Interviewer: The target is the low molecular weight phosphotyrosine protein phosphatase of Saccharomyces cerevisiae.

Target sequence: MTIEKPKISVAFICLGNFCRSPMAEAIFKHEVEKANLENRFNKIDSFGTSNYHVGESPDHRTVSICKQHGVKINHKGKQIKTKHFDEYDYIIGMDESNINNLKKIQPEGSKAKVCLFGDWNTNDGTVQTIIEDPWYGDIQDFEYNFKQITYFSKQFLKKEL

Starting minibinder sequence: QKKTKEEEENRILMKQIQAILYSILENLKKAKKDKGIYKEVAKQVEKLKKVIEKLKGLGYLLDETELEKIEKFVEKVERKIAKAAQ

In silico complex, binder last:
Amino acid sequence: MTIEKPKISVAFICLGNFCRSPMAEAIFKHEVEKANLENRFNKIDSFGTSNYHVGESPDHRTVSICKQHGVKINHKGKQIKTKHFDEYDYIIGMDESNINNLKKIQPEGSKAKVCLFGDWNTNDGTVQTIIEDPWYGDIQDFEYNFKQITYFSKQFLKKEL
Amino acid sequence: QKKTKEEEENRILMKQIQAILYSILENLKKAKKDKGIYKEVAKQVEKLKKVIEKLKGLGYLLDETELEKIEKFVEKVERKIAKAAQ
């Protein structure tokens, strides 16, 4: 009898689970599918540190950018809870504020590695490490988020598998 | 229990703020073609400021980083309104 490798569970986090983290979830799933790595993952999901958009579909600009790039997105906003820190191997924030908020609620000794998505950045200058909140900007800021998330997703798959 | 009621009121006010900001963003796009729309944007900014004051009055669960971003955006919009009035 052959024992299979443990599957990885990944959660993406931003403030509202509205603009950035639903985009990250969608792009990451897309990149996993493109690489035929679906069998290496148990759960890929996203949450917010706040309850601001619980039950809401993502920002229409996030949906539009994903659609423009052929990336499927279907999500309802939800808030991260302490139980999730034992359900996920990686809990990945978009910016430092997300990390600070996550660390305030993370139970001691919990399973999850809490880190920035930009921790998978390289020093080659292709994209900036912090995935800034695009809400107050233009569609170009959402496009830049898309570029960052695609880059970090590819680096994650390369380094963690 | 009081904490739970303030959390829900905070959520409601933040949703109102986001809805007004969304409408301002859309009107700013239209204002590139029709400067008269800046009159409506000015009304939206005044409404937005009222909701922000209500949120500040709670004092509870206020995300200072998010509020700073909102206030910076409001300042930017007010500069655009002033410029359009020249």
């Amino acid at each position: 009898m052959t024992i299979e490798k443990p599957k990885i569970s990944v959660a993406f986090i931003c403030l509202g689970n509205f603009c950035r983290s639903p985009m990250a979830e969608a792009i990451f799933k897309h990149e996993v599918e493109k690489a035929n790595l679906e069998n290496r993952f148990n759960k890929i999901d996203s949450f917010g540190t706040s309850n601001y958009h619980v039950g809401e579909s993502p920002d229409h600009r996030t949906v539009s950018i994903c659609k423009q790039h052929g990336v499927k997105i279907n999500h309802k906003g939800k808030q991260i809870k302490t139980k999730h820190f034992d359900e996920y191997d990686y809990i990945i924030g978009m910016d430092e504020s997300n990390i600070n908020n996550l660390k305030k609620i993370q139970p001691e000794g919990s399973k999850a590695k809490v880190c920035l998505f930009g921790d998978w950045n390289t020093n080659d200058g292709t994209v900036q490490t912090i995935i800034e909140d695009p809400w107050y900007g233009d569609i170009q800021d959402f496009e830049y988020n898309f570029k960052q998330i695609t880059y970090f997703s590819k680096q994650f798959l390369k380094k963690e598998l | 229990q009081k904490k739970t009621k303030e959390e829900e009121e905070n959520r409601i006010l933040m949703k109102q703020i986001q809805a007004i900001l969304y409408s301002i963003l859309e009107n700013l796009k239209k204002a590139k073609k029709d400067k008269g729309i800046y009159k409506e944007v000015a009304k939206q900014v005044e409404k937005l400021k009222k909701v922000i004051e209500k949120l500040k009055g709670l004092g509870y669960l206020l995300d200072e980083t998010e509020l700073e971003k909102i206030e910076k955006f409001v300042e930017k919009v007010e500069r655009k309104i002033a410029k359009a009035a020249q």

Designer: None of these binders has been made or tested, so all structures and binding effects are predictions.

Interviewer: What does the replacement Q18M, in the binder's first helix, do?

Designer: The starting design has no reliable placement on the target, so I cannot say what Q18 touches. The replacement is predicted to impair binding. The mutant cannot be placed reliably either, leaving no contacts to explain the result. The starting design remains the parent, the design we build on.

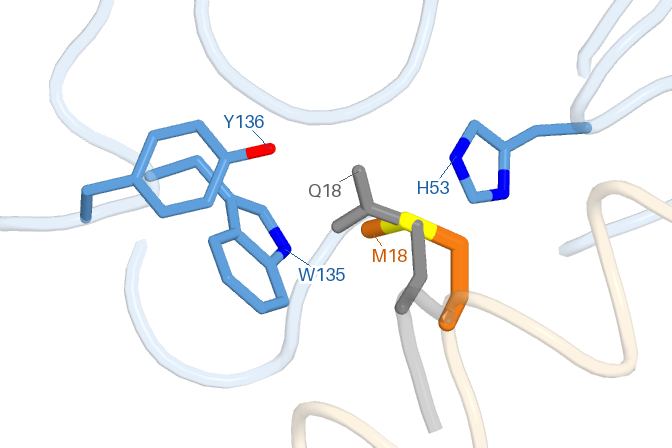
Q18M is shown with target H53, W135 and Y136, with the old side chain gray, the new one orange and target residues blue. Dashes in these pictures mark polar contacts in a single prediction; some don't hold up in repeat predictions, and the text doesn't count them.

Interviewer: And L21M, along the same helix?

Designer: The partners of L21 are just as uncertain. Expected affinity is about the same with methionine, and the binder still has no settled position. The parent stays.

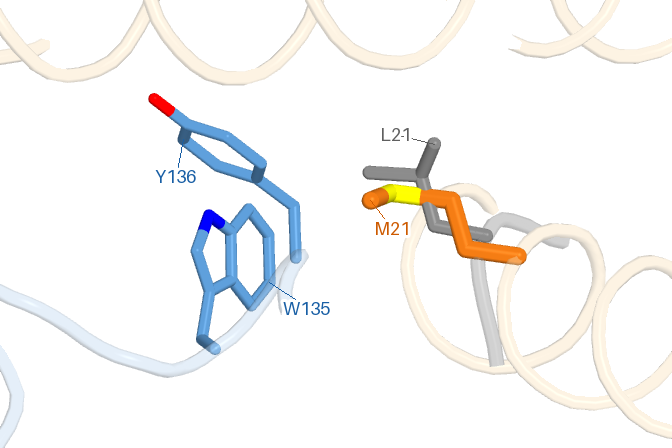
L21M is shown with target W135 and Y136.

Interviewer: What about L21I, at that same leucine?

Designer: This one is predicted to improve binding and becomes the parent. The binder now has a credible placement, with I21 against target W135 and Y136. Leucine, methionine and isoleucine are all hydrophobic, so I infer that shape matters: isoleucine branches close to the backbone and may fit these rings better.

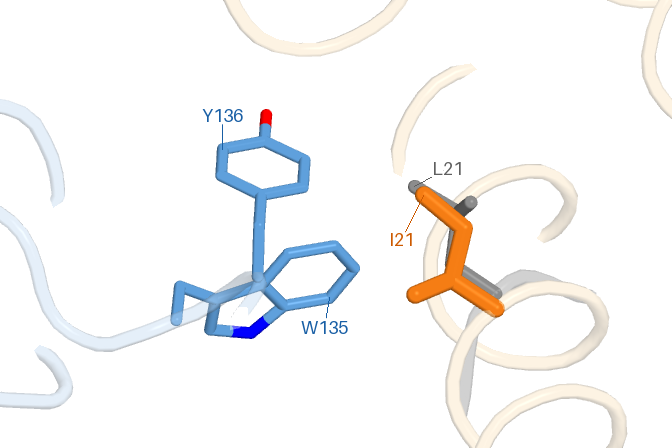
L21I is shown beside target W135 and Y136.

Interviewer: Q18I/Y22E/L25R changes three positions in helix 1. What do the old residues touch, and how does it fare?

Designer: Binder Q18 hydrogen-bonds to target H53 and rests against H53 and W135. Binder Y22 hydrogen-bonds to target D59 and lies against D59, H60, R61 and W135, while binder L25 only grazes target R61, W135, Y136 and G137.

The calculation favors the mutant, and all three replacements carry forward. I18 keeps the packing with target H53 and W135, and E22 touches only W135. R25 lies against that tryptophan and hydrogen-bonds to its backbone, although it sits near the similarly charged target R61. Binder D63 also gains a hydrogen bond to target S97. Nonpolar packing and the new bonds may outweigh the losses, but no single replacement can take the credit.

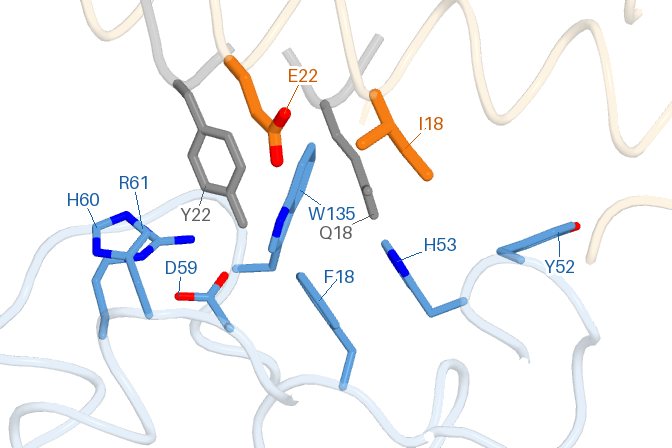
Y22E and Q18I are shown with target residues including H53, D59, H60, R61 and W135.

Interviewer: In helix 3, binder F73 rests on target Y136. What happens with F73T?

Designer: It is expected to reduce affinity, so F73 stays. Threonine hardly reaches Y136, and a new contact between binder L62 and target S50 does not compensate. The small side chain probably leaves uncovered a part of the tyrosine that phenylalanine shields.

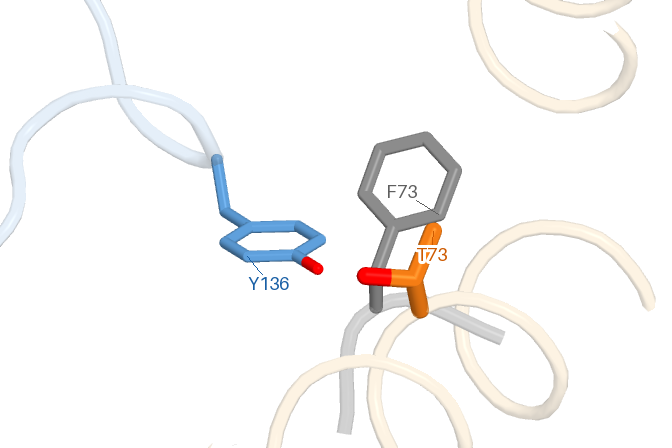
F73T is shown beside target Y136.

Interviewer: Back in helix 1, how does R11Y compare?

Designer: R11 touches target N51 and hydrogen-bonds to its backbone. Tyrosine here is predicted to improve binding, giving a new parent. Y11 gives up that bond but lies against both N51 and Y52 of the target, and binder K76 gains a hydrogen bond to the backbone of target Y136. A broad, rigid ring may cover the N51 loop better than a flexible arginine.

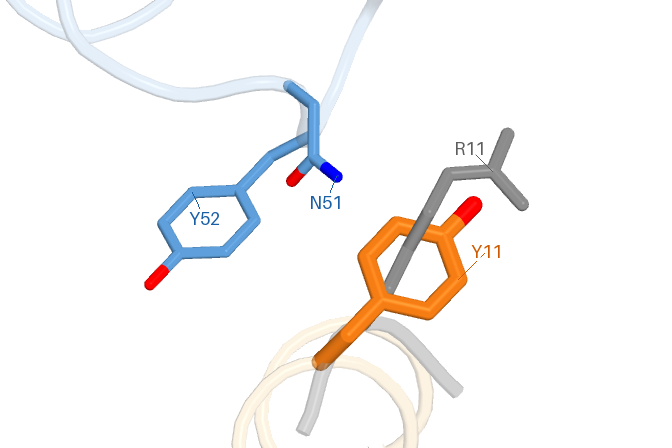
R11Y is shown with target N51 and Y52.

Interviewer: What about K15F/I21E/D63Q?

Designer: In the parent, binder K15 forms a salt bridge with target E56, leans on target Y52 and hydrogen-bonds to its backbone. I21 sits against target W135 and Y136, and D63, in a binder loop, brushes target N101. The calculation strongly disfavors this mutant, and the parent stays. The binder no longer has a dependable placement. Putting a charge against the aromatic rings and removing the salt bridge are both plausible causes, but the three effects cannot be separated.

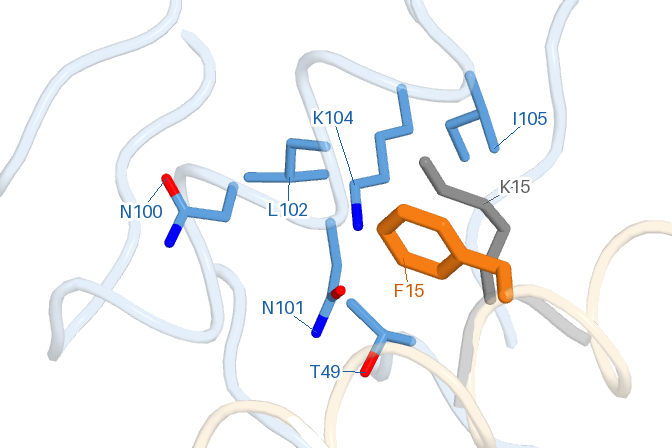
K15F is shown with the old binder laid onto the new pose, near target residues including T49, N100, N101 and K104.

Interviewer: E75K reverses a charge in helix 3. What follows?

Designer: E75 has no lasting contact with the target. Predicted binding is essentially unchanged, and the replacement is not kept. Lysine finds no partner either, which probably explains the indifference. Elsewhere, binder T65 meets target S97, while binder K76 loses its bond to the backbone of target Y136.

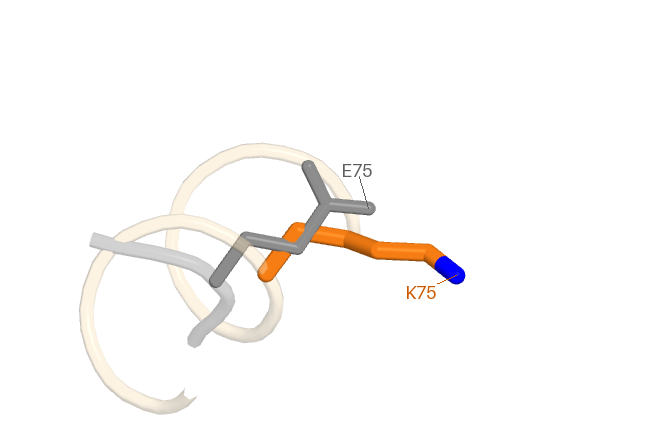
E75K is shown with no target residue close enough to draw.

Interviewer: Binder I70, also in helix 3, lies against target Y136. How does I70Q do?

Designer: It is expected to enhance affinity and joins the parent. Q70 keeps the packing and adds a hydrogen bond to Y136, although binder I18 loses contact with target Y52 and binder E22 with target W135. Tyrosine offers both a ring and a polar hydroxyl, and glutamine may suit that mixture better than a purely nonpolar side chain.

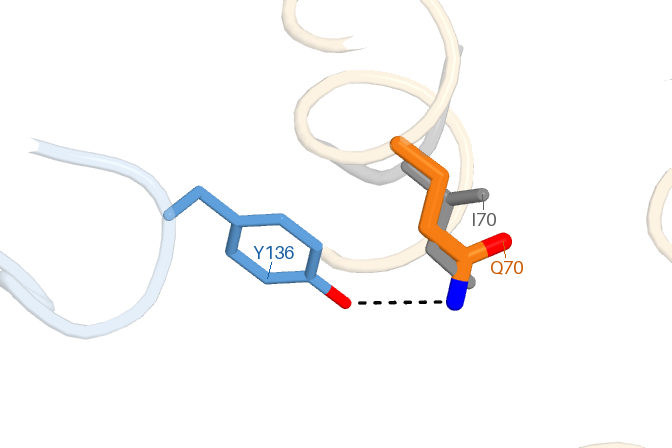
I70Q is shown next to target Y136.

Interviewer: Binder R25 touches target W135 and bonds to its backbone, close to the positive target R61. What does R25H do?

Designer: The prediction is that it impairs binding, so arginine stays. H25 rests against target Y136 and loses the W135 interactions. The hydrogen bonds from binder D63 to target S97 and binder Q70 to target Y136 also go, as does binder K69's packing with target D133. New contacts, including binder Q1 with target K81, do not make up for this. Arginine's reach to the backbone seems worth the nearby like charge.

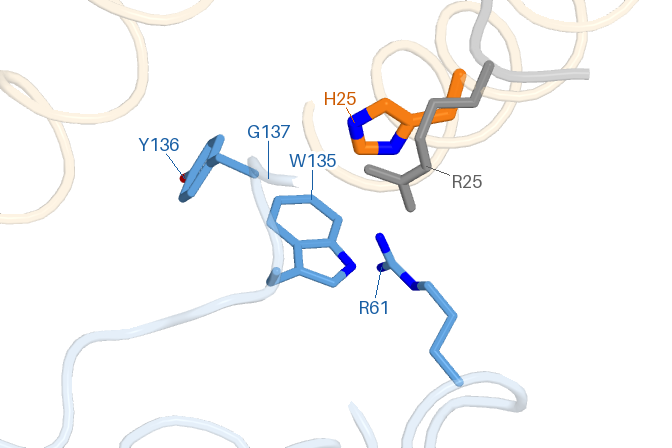
R25H is shown with target R61, W135, Y136 and G137.

Interviewer: And G59E, in a binder loop?

Designer: G59 makes no consistent target contact. The calculation has no real preference, and the parent keeps glycine. Glutamate does not engage the target either. Binder L62 picks up contacts with target L15 and Y52, without evident benefit.

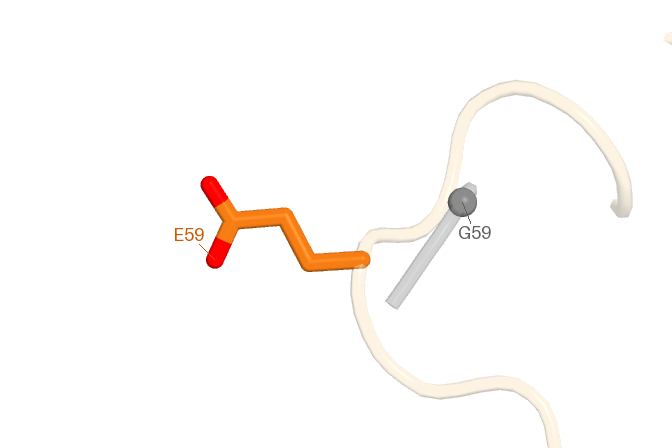
G59E is shown with no target residue within drawing range.

Interviewer: What about K3M, near the binder's amino terminus?

Designer: K3 sits in a loop with no regular partner on the target. Methionine is slightly favored by the calculation and is carried forward. It only skims target N51, so the contacts do not really explain this small gain.

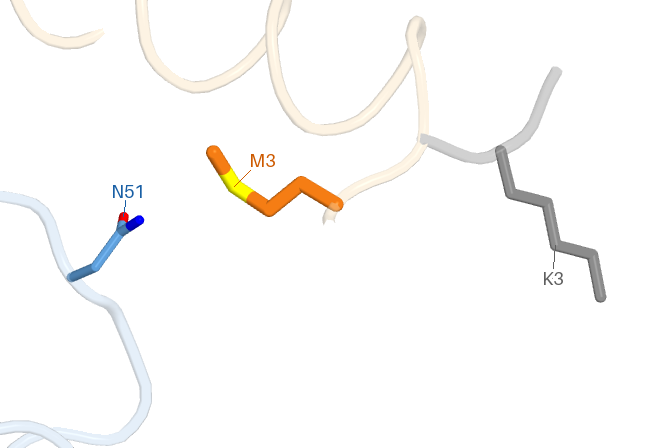
K3M is shown near target N51, with the old binder laid onto the new pose.

Interviewer: F73W enlarges the binder ring that rests on target Y136. What is the result?

Designer: Expected affinity hardly moves, and F73 remains. W73 still lies against Y136 and adds a hydrogen bond to its backbone, while binder D63 gains contact with target L15 and a hydrogen bond to target N101. Taken with the threonine mutant, this suggests that covering the tyrosine is what counts, and either ring suffices.

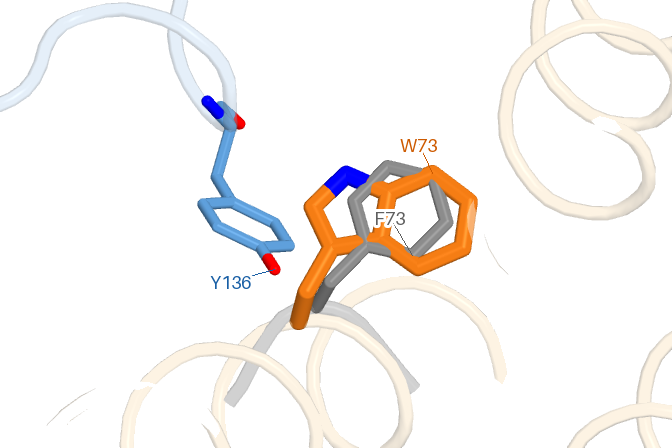
F73W is shown beside target Y136.

Interviewer: How about L62E, in the binder loop?

Designer: L62 makes only glancing contact with target Y52 and N101. Binding is predicted to stay about level, so the parent stands. E62 hydrogen-bonds to Y52 and, through its own backbone, to N101, while binder E66 shifts its packing from target L15 to target Y136. The new bonds may merely repay the cost of taking polar groups out of water.

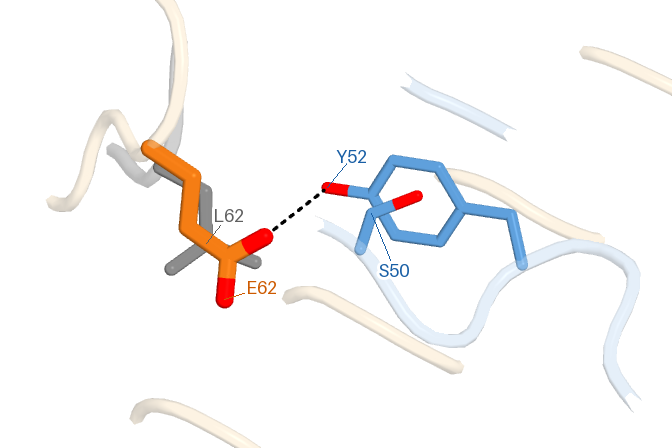
L62E is shown with target S50 and Y52.

Interviewer: What does K69R do in helix 3?

Designer: K69 lies against target D133 and Y136 and forms a salt bridge with D133, near the positive target R20. Arginine is disfavored by the calculation, so lysine is retained. R69 keeps those interactions and adds a salt bridge to target D95, but binder D63 loses its hydrogen bond to target S97. The bulkier group may shift the neighboring interface, though the contacts give no firm explanation.

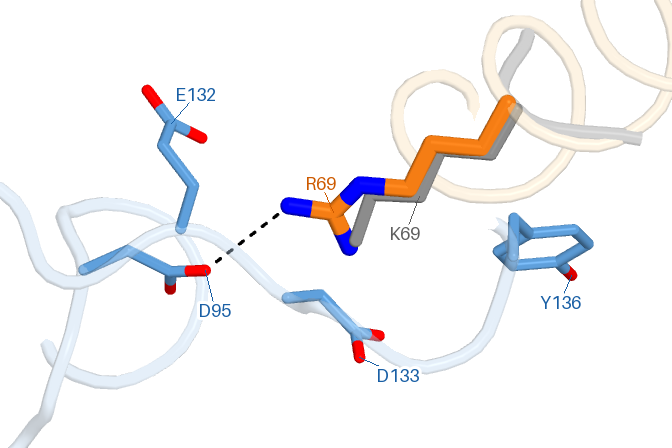
K69R is shown with target D95, E132, D133 and Y136.

Interviewer: And I12V, in helix 1?

Designer: I12 has no persistent contact with the target. Valine leaves predicted binding much as it is and is not adopted. It also stays clear of the target, so trimming a carbon here probably matters little. Binder D63 gains a contact with target L15.

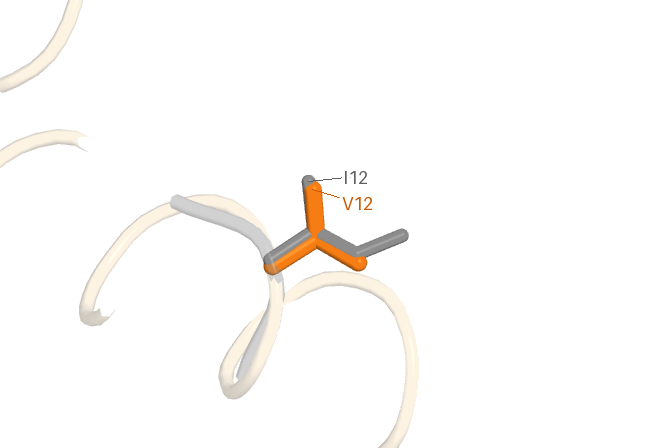
I12V is shown with no target residue near enough to include.

Interviewer: Its neighbor Y11 covers target N51 and Y52. How does Y11S fare?

Designer: Reduced affinity is expected, and the parent keeps tyrosine. S11 hydrogen-bonds to N51, but the ring's packing is gone. Binder K15 loses its salt bridge to target E56 and its bond to the backbone of target Y52, and binder I18 leaves target H53. New contacts from binder Q1 and K15 do not compensate. Since arginine and serine both bond to N51 and both trail tyrosine, I infer that aromatic packing matters more here.

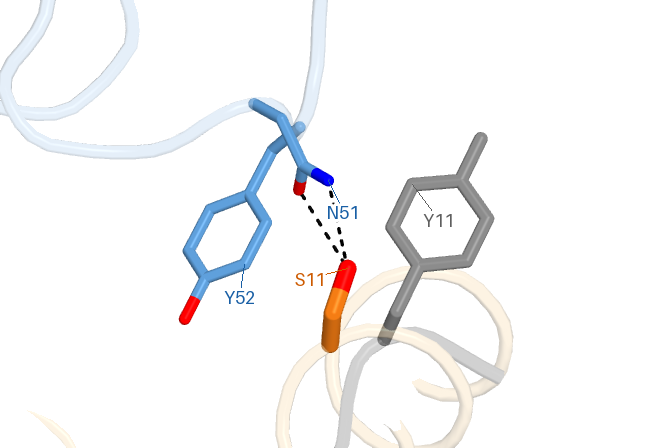
Y11S is shown with target N51 and Y52.

Interviewer: Binder Q70 both touches and hydrogen-bonds to target Y136. What about Q70M?

Designer: It is probably disfavored by the calculation, though with some doubt, and Q70 stays. Methionine preserves the packing but loses the hydrogen bond. That agrees with the isoleucine comparison and points to glutamine's amide as the useful feature.

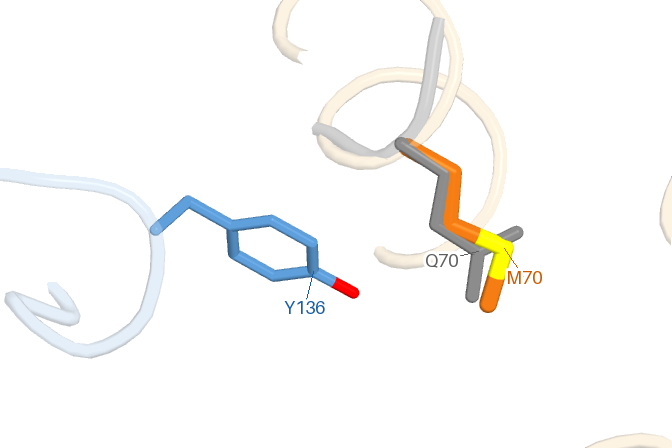
Q70M is shown next to target Y136.

Interviewer: What does L62F do, where the binder's leucine grazes target Y52 and N101?

Designer: No appreciable change in affinity is predicted, and leucine stays. F62 finds no stable partner. Binder K15 and R25 lose their packing with target Y52 and W135 respectively, and binder D63 its bond to target S97. The contacts do not explain why those losses cost so little.

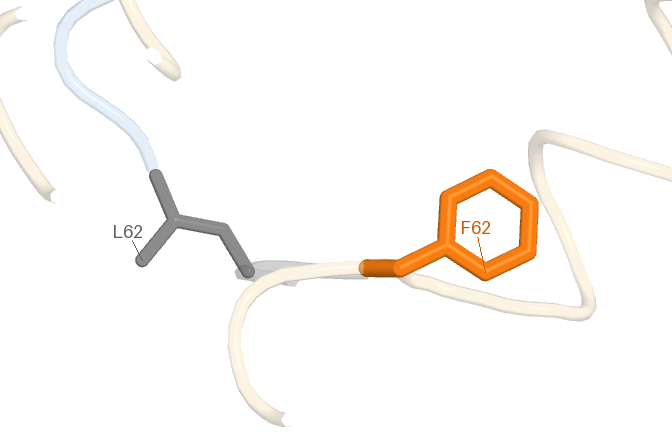
L62F is shown with the old binder laid onto the new pose and no target residue close enough to draw.

Interviewer: Which design ranks best overall?

Designer: The parent carrying K3M/R11Y/Q18I/L21I/Y22E/L25R/I70Q. The calculation favors it over the start by a wide margin, and its interface is predicted with confidence.

Its sequence is: QKMTKEEEENYILMKQIIAIIESIRENLKKAKKDKGIYKEVAKQVEKLKKVIEKLKGLGYLLDETELEKQEKFVEKVERKIAKAAQ

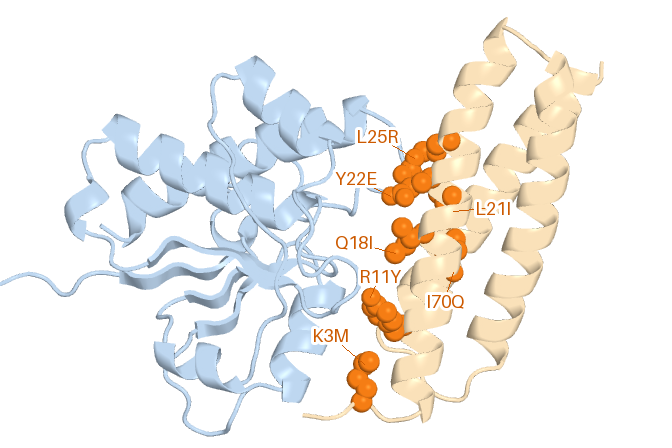
The whole final complex is shown with the target pale blue, the binder pale orange and side chains that differ from the start as orange spheres.

Interviewer: So what does this target want from a binder?

Designer: The predictions favor covering the aromatic residues in its loops, with hydrogen bonds and salt bridges around them. At target N51 and Y52, they favor a ring at binder position 11. Binder N10, M14 and K15 also engage Y52, and K15 pairs with target E56. Binder I18 spans target H53 and W135, while position 21 prefers isoleucine to leucine or methionine against target W135 and Y136. At binder position 25, arginine reaches the backbone of W135 and is preferred to histidine.

Around target Y136, the predictions favor an aromatic side chain at binder position 73, a hydrogen-bonding glutamine at 70, and lysine over arginine at 69, paired with target D133. Binder E66 also bonds to Y136 and touches target L15, and binder D63 bonds to target S97, though no mutant isolates either contribution.

The predictions argue against small polar residues at binder positions 11 and 73, and against combining a charge at 21 with the loss of K15 and D63. The replacements at binder positions 12, 59, 62 and 75 make little computed difference, and an extra hydrogen bond or salt bridge does not by itself ensure better predicted binding.